# Substitutions in a minibinder against a Planctomycetales glyoxalase

The target was a glyoxalase from Planctomycetales.

Target sequence: MTETNLRVADIRPFIGAKHFDTSRDFYVALGWRVTYDSGDLRVLELAGHRFYLQNYFNKEWCNNTMLHVAVDDVEAWYEHVTKAFADNALARVARISTRIKDEGYARVFHVWDPSGVLIHFAQFANS

Starting binder sequence: GKKGEIRIATVKRGGKVVDITIKDDIAIVAVHDEDEESDDEEAYVFKVDSDNADIEEIASRVV

Predicted starting complex, target first:
């Protein structure tokens, strides 16, 4: 007798890259780790969460892609990210929002990656 | 400025308004049009020397 096995090992979005190595270096500077690396595809991991960085670019796709990074301490992350930007000259390829905003449900800041992907760093109000 | 001190400056340049915040050798720099209110706009982040930062030079990097 065979039981149906519906186990899911992972769910990974594909994220495009205008410049494949620039995007890789950006995420590494912010604290992601590369766990698979090829000419066409990389896996990037932060705290056990993964996405595919794809060596493919469509401006509208990237401009409409978002990542939501829920953190315990959004001030610590803002300081971490701004230091990474300063230390790695990331202003050439990326942007950050000017401050943390309280949106009621969470305190949030934004980062635009080198390809136009929007990253939310958010601390939920009851965290 | 002193360690932990926040220095805030605004520069008008090339039809833009450049808002600069400096703390701990980090400059957060936002640019908007003169006829717009500043909001949660995108900002550049630069490494600077907080004690010797030249506000006009920093503004020139983005406008």
């Amino acid at each position: 007798m065979t039981e149906t096995n519906l186990r899911v090992a992972d769910i990974r979005p594909f994220i495009g890259a205008k410049h494949f190595d620039t995007s890789r270096d950006f995420y590494v500077a912010l604290g992601w780790r590369v766990t698979y690396d090829s000419g066409d595809l990389r896996v990037l991991e932060l705290a056990g969460h993964r996405f595919y960085l794809q060596n493919y670019f469509n401006k509208e796709w990237c401009n409409n892609t978002m990542l939501h990074v829920a953190v315990d301490d959004v001030e610590a992350w803002y300081e971490h990210v701004t230091k990474a930007f300063a230390d790695n000259a990331l202003a050439r390829v990326a942007r950050i929002s000017t401050r943390i905003k309280d949106e009621g449900y969470a305190r949030v800041f934004h980062v635009w990656d080198p390809s136009g992907v929007l990253i939310h760093f958010a601390q939920f109000a009851n965290s | 400025g002193k360690k932990g001190e926040i220095r805030i400056a605004t520069v008008k340049r090339g039809g833009k308004v450049v808002d600069i915040t400096i703390k701990d050798d980090i400059a957060i720099v936002a640019v908007h049009d003169e006829d717009e209110e500043s909001d949660d706009e995108e900002a550049y982040v630069f490494k600077v020397d907080s004690d010797n930062a030249d506000i006009e030079e920093i503004a020139s990097r983005v406008v």

Every structure and every effect on binding described here was predicted by computation rather than measured.

Trial 1. Changing alanine 30 to valine in the starting binder made the predicted affinity much lower. Ala30, on the third strand, had only grazed the target's Thr98, and the variant could not be placed reliably on the target. The site may have lacked room for a branched side chain.

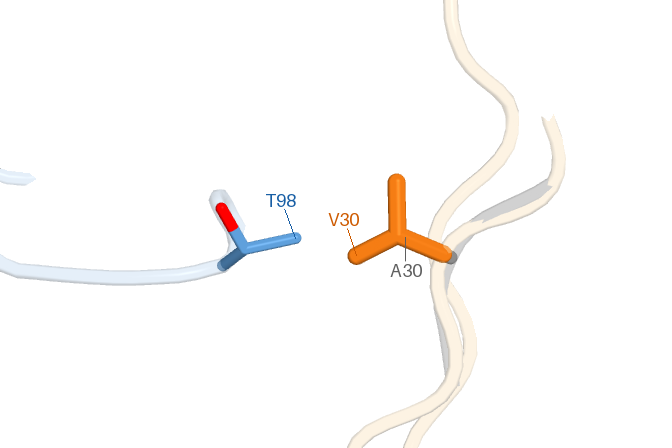
Alanine 30 to valine, overlaid on the earlier pose near target Thr98, with the old side chain gray, the new one orange and target residues blue. Throughout, dashed lines are the polar contacts of just the one model drawn; the description keeps to bonds found in a majority of the models.

Trial 2. Alanine 43 to aspartate, together with lysine 47 to isoleucine, lowered predicted affinity sharply. In the binder's loop, Ala43 had made a backbone hydrogen bond with target Ile96 and rested against target Thr98, while Lys47 on the fourth strand had touched target Ala86. No dependable complex emerged. A charge beside paired backbones could have been costly, but neither substitution was tested alone.

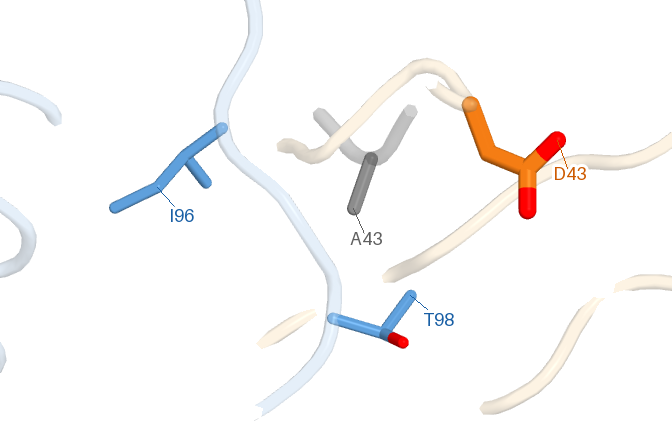
Alanine 43 to aspartate, overlaid on the earlier pose, with target Ile96 and Thr98.

Trial 3. Predicted affinity was far lower when isoleucine 26 was changed to glutamate. This third-strand isoleucine had lain against Thr82 and Lys83 of a target helix, and without it the binding mode became uncertain. Nonpolar packing apparently mattered more here than a possible charge pair with the target's lysine.

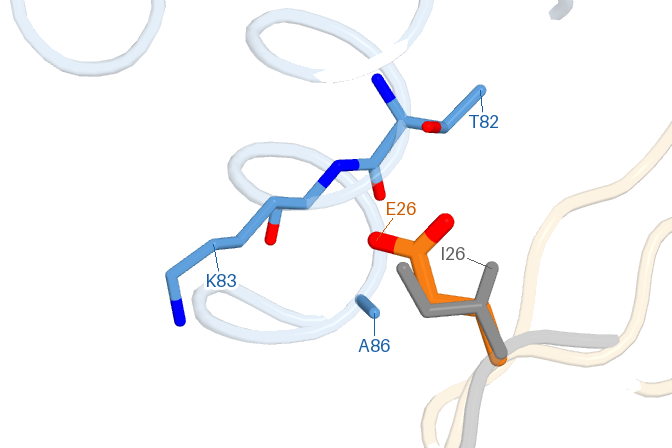
Isoleucine 26 to glutamate, overlaid on the earlier pose, with target Thr82, Lys83 and Ala86.

Trial 4. Glutamate 42 to valine gave higher predicted affinity, and the variant became the current lead. The loop glutamate had packed against target Trp112, whereas valine contacted both Trp112 and Arg95. A nonpolar side chain probably suited the tryptophan ring and the arginine's hydrocarbon stem better. Elsewhere, binder Lys23 gained a salt bridge to target Glu79, although binder Asp25 approached the like-charged target Asp87 and binder Tyr44 lost its hydrogen bond to target Arg95.

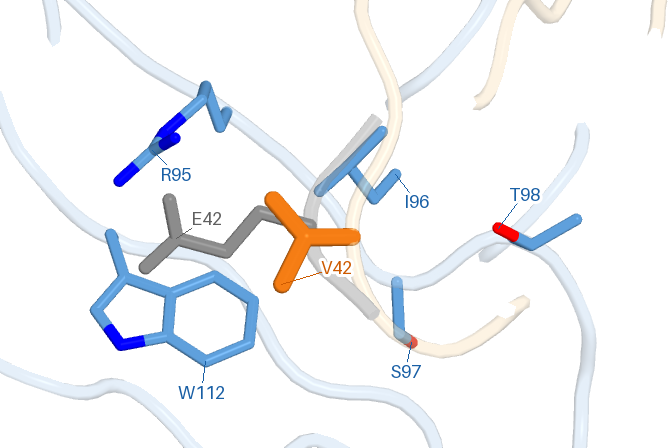
Glutamate 42 to valine, with target Arg95, Ile96, Ser97, Thr98 and Trp112.

Trial 5. With glutamate 41 changed to asparagine and valine 45 to phenylalanine, predicted affinity fell far below that of the current lead. Binder Glu41 had shared a backbone hydrogen bond with target Thr98, and Val45, on the fourth strand, had nestled against Thr82, Phe85 and Ala86 of the target helix. The variant found no convincing position. Phenylalanine may have been too large, though the loop substitution could also have contributed.

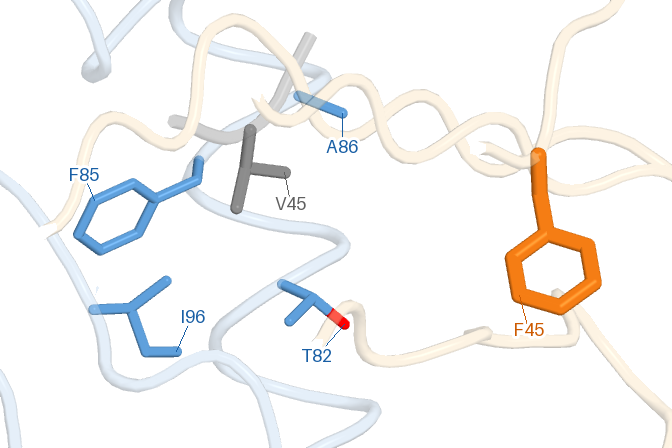
Valine 45 to phenylalanine, overlaid on the earlier pose, with target Thr82, Phe85, Ala86 and Ile96.

Trial 6. Glutamate 41 to phenylalanine and phenylalanine 46 to tyrosine together gave much lower predicted affinity. In the current lead, Glu41 had bonded to the backbone of target Thr98 and Phe46 had leaned on target Ala91. The pair removed a loop charge and added a hydroxyl at a nonpolar contact, but no trustworthy complex was obtained and the two effects could not be separated.

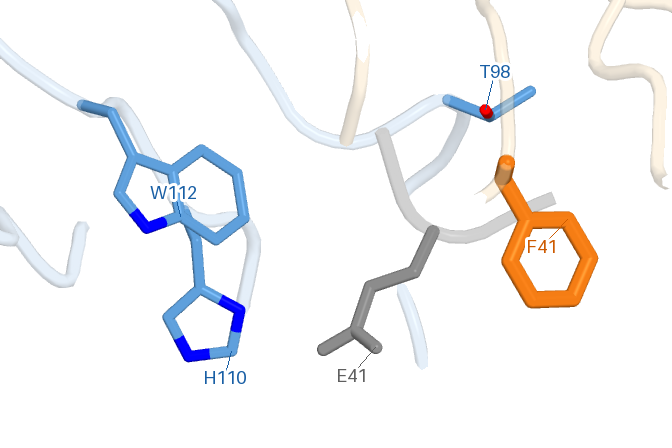
Glutamate 41 to phenylalanine, overlaid on the earlier pose, with target Thr98, His110 and Trp112.

Trial 7. Valine 42 to phenylalanine caused a large drop in predicted affinity. The ring kept the contact with target Trp112 but lost that with Arg95. Binder Tyr44 and Phe46 both came away from target Ala91, and a new salt bridge from binder Asp39 to target Lys101 did not compensate. The rigid, bulky ring seemed to have shifted the adjoining strand.

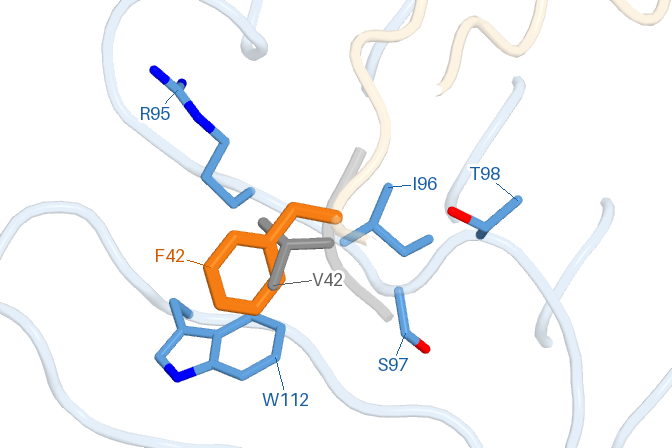
Valine 42 to phenylalanine, with target Arg95, Ile96, Ser97, Thr98 and Trp112.

Trial 8. Combining valine 42 to tyrosine with lysine 47 to valine left predicted affinity much lower. Binder Val42 had contacted target Arg95 and Trp112, while binder Lys47 had touched target Ala86 and formed a salt bridge with Asp87. The new arrangement was unresolved. The result agreed with a poor fit for aromatic rings at position 42, although removing the lysine's charge may also have mattered.

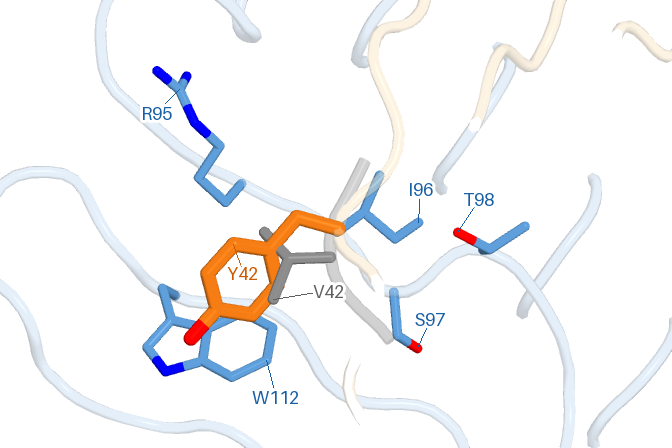
Valine 42 to tyrosine, with target Arg95, Ile96, Ser97, Thr98 and Trp112.

Trial 9. Serine 38 to proline with valine 42 to methionine raised predicted affinity, and this variant became the current lead. Met42 kept the packing against target Arg95 and Trp112 and added a backbone hydrogen bond with target Ile96. Binder Glu41 gave up its backbone bond to target Thr98 but gained a hydrogen bond to His110 and contact with Trp112. Binder Asp40 formed a salt bridge with target Lys101, and binder Asp25 no longer lay close to target Asp87. Flexible methionine may have fitted where a ring could not. Position 38 made no lasting target contact before or after, but proline could have stiffened the loop, so neither substitution could take sole credit.

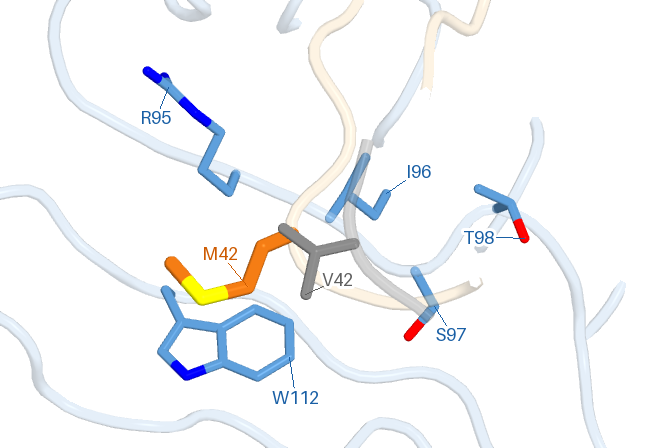
Valine 42 to methionine, with target Arg95, Ile96, Ser97, Thr98 and Trp112.

Trial 10. After histidine 32 was changed to arginine and methionine 42 to proline, predicted affinity was lower. Neither residue at position 32 engaged the target consistently. Pro42 still touched target Arg95 and Trp112 but lacked the backbone bond to Ile96, plausibly because proline has no amide hydrogen and restricts the backbone. Binder Glu41 also lost a salt bridge to target Lys101, while binder Tyr44 regained its hydrogen bond to target Arg95.

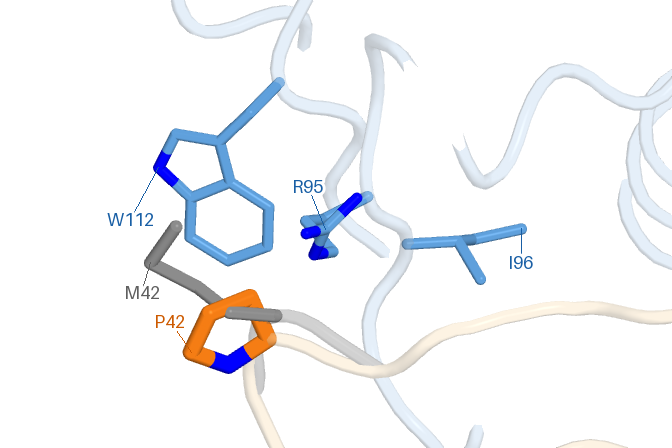
Methionine 42 to proline, with target Arg95, Ile96 and Trp112.

Trial 11. Valine 45 to threonine made predicted affinity far lower. Valine had sat against target Thr82, Phe85 and Ala86, whereas the variant had no well-defined placement. Because threonine has nearly the same shape, the likely cause was a polar hydroxyl replacing a methyl group in a largely nonpolar patch.

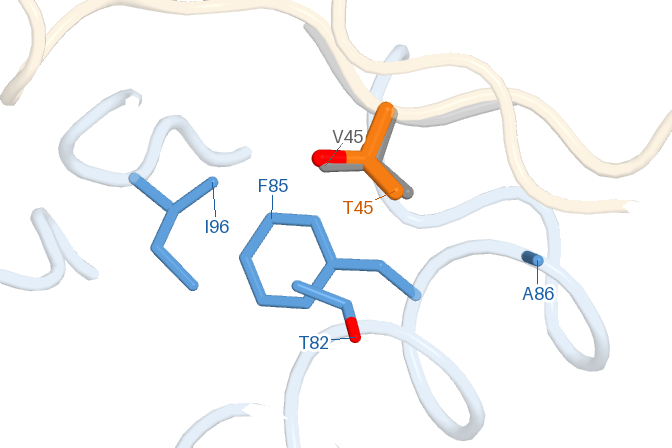
Valine 45 to threonine, overlaid on the earlier pose, with target Thr82, Phe85, Ala86 and Ile96.

Trial 12. Alanine 30 to glutamine, paired with valine 45 to leucine, greatly lowered predicted affinity. Both substitutions enlarged a side chain, the first beside target Thr98 and the second against target Thr82, Phe85 and Ala86. No reliable complex resulted. Crowding at either site was a reasonable explanation, since each had already proved sensitive to a single substitution.

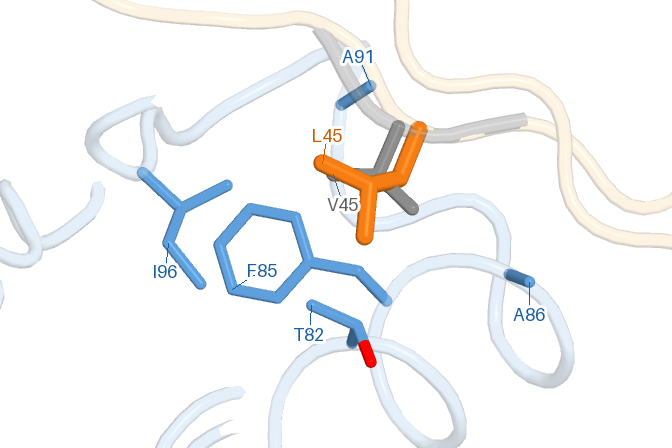
Valine 45 to leucine, with target Thr82, Phe85, Ala86, Ala91 and Ile96.

Trial 13. Lysine 23 to arginine and lysine 47 to proline yielded lower predicted affinity. Position 23, on the binder's second strand, only brushed target Glu79 with either residue. Pro47 kept the contact with target Ala86, but binder Val45 lost its own contact with that alanine, while binder Ala43 gained packing against target Ile96. Proline may have distorted the fourth strand.

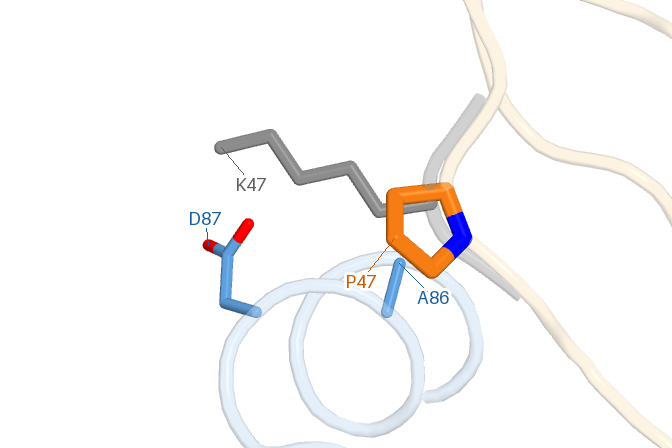
Lysine 47 to proline, with target Ala86 and Asp87.

Trial 14. When serine 50 was changed to asparagine, predicted affinity went down. This loop position had no persistent target contact in either form, so direct contacts did not explain the result. At a distance, binder Ile28 lost contact with target Thr98, and binder Glu41 lost its bonds to target Lys101 and His110. Binder Asp25 also neared target Asp87, and binder Ala43 met target Thr98.

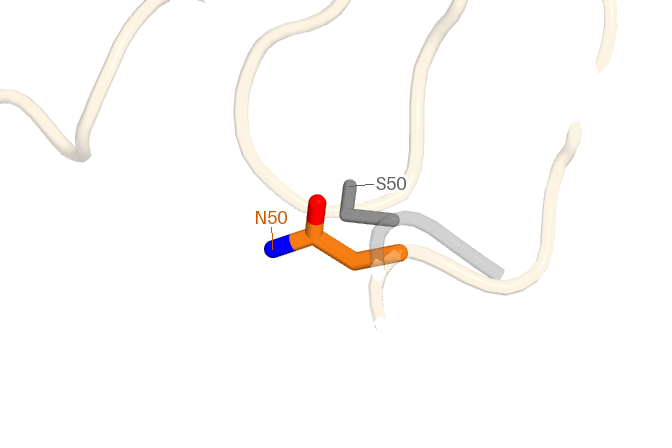
Serine 50 to asparagine, with no target residue near enough to be drawn.

Trial 15. Isoleucine 28 to leucine with methionine 42 to valine gave lower predicted affinity than the current lead. On the third strand, Leu28 retained the contact with target Tyr78 but not Thr98. Val42 packed against target Arg95 and Trp112 without the backbone bond to Ile96. Binder Asp40 lost its backbone bond to target Thr98 and its salt bridge to Arg99, and binder Glu41 exchanged its bond to target His110 for a backbone bond to Thr98. This pattern suggested that methionine helped seat the loop, although the leucine could have shared responsibility.

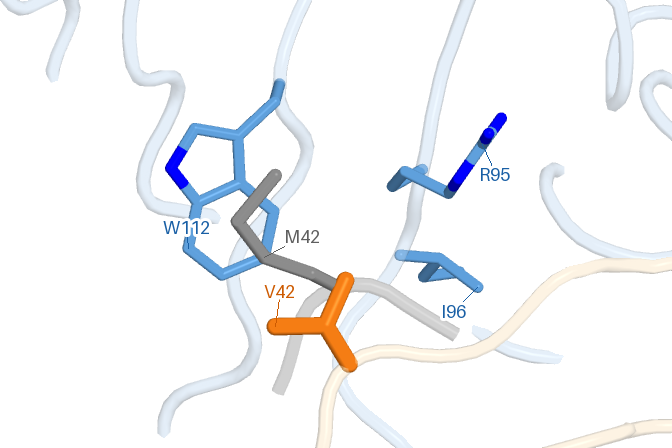
Methionine 42 to valine, with target Arg95, Ile96 and Trp112.

Trial 16. Changing isoleucine 28 to valine and glutamate 41 to lysine sent predicted affinity much lower. Ile28 had touched target Tyr78 and Thr98. Glu41 had hydrogen-bonded to target Ser97 and His110, paired with Lys101 and rested on Trp112. The variant could not be positioned with any certainty. Reversing the charge beside the target's lysine was a likely cause, perhaps compounded by the shorter side chain at position 28.

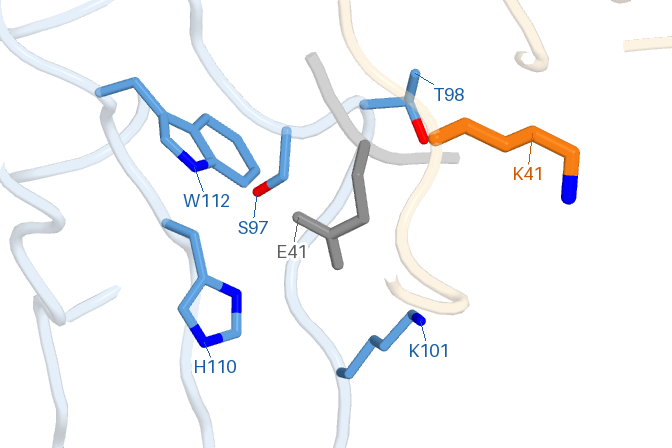
Glutamate 41 to lysine, with target Ser97, Thr98, Lys101, His110 and Trp112.

Trial 17. Tyrosine 44 to isoleucine, made alongside lysine 47 to arginine, produced far lower predicted affinity. Ile44 kept the tyrosine's contact with target Arg95 but did not reach Ala91. Arg47 left target Ala86 and formed a salt bridge with Asp87, while lying near the target's positive Lys83. Binder Ile28 lost its contact with target Thr98, binder Asp40 its backbone pairing with that residue, and binder Glu41 its bond to target His110, although binder Glu41 and Ala43 gained contacts with Thr98. Reduced packing and charge repulsion may both have played a part.

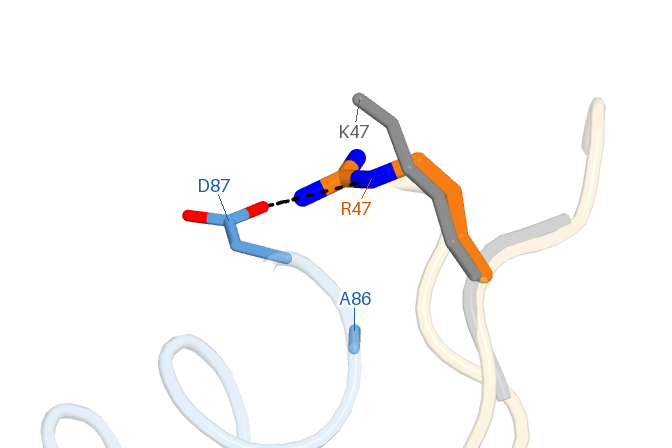
Lysine 47 to arginine, with target Ala86 and Asp87.

The best design was that of trial 9, with much higher predicted affinity than the starting binder and a confidently modelled interface. It differed from the start by serine 38 to proline and glutamate 42 to methionine.

Final binder sequence: GKKGEIRIATVKRGGKVVDITIKDDIAIVAVHDEDEEPDDEMAYVFKVDSDNADIEEIASRVV

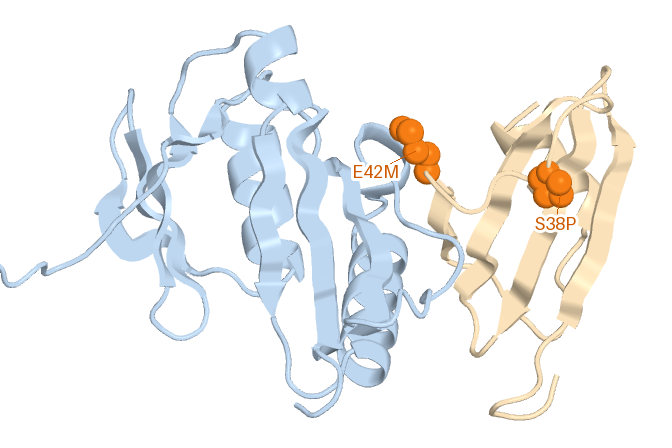
The final complex, with the target pale blue, the binder pale orange and the side chains that differ from the start as orange spheres.

The predictions favored a binder that engaged two parts of this target. Along the target's helix and nearby Ala91, they favored mostly nonpolar packing from binder Ile26, Ile28, Tyr44, Val45 and Phe46, with Lys47 at the edge. The clearest evidence was for a hydrophobic side chain at position 26, a nonpolar one such as valine at 45 and a small one at 30.

Against the target's loop from Arg95 to Lys101 and the neighboring His110 and Trp112, the predictions favored backbone hydrogen bonds from binder positions 40, 42 and 43, acidic side chains at 40 and 41, and a nonpolar, nonaromatic side chain at 42. Methionine there, accompanied by proline at 38, did best.

The substitutions to avoid, by these predictions, were a negative charge at binder position 26, added bulk at 30, an aromatic ring at 42, a hydroxyl at 45 and, for unclear reasons, asparagine at 50. Paired substitutions also argued, less directly, against replacing Glu41 or Tyr44, enlarging Val45, or placing proline at 42 or 47.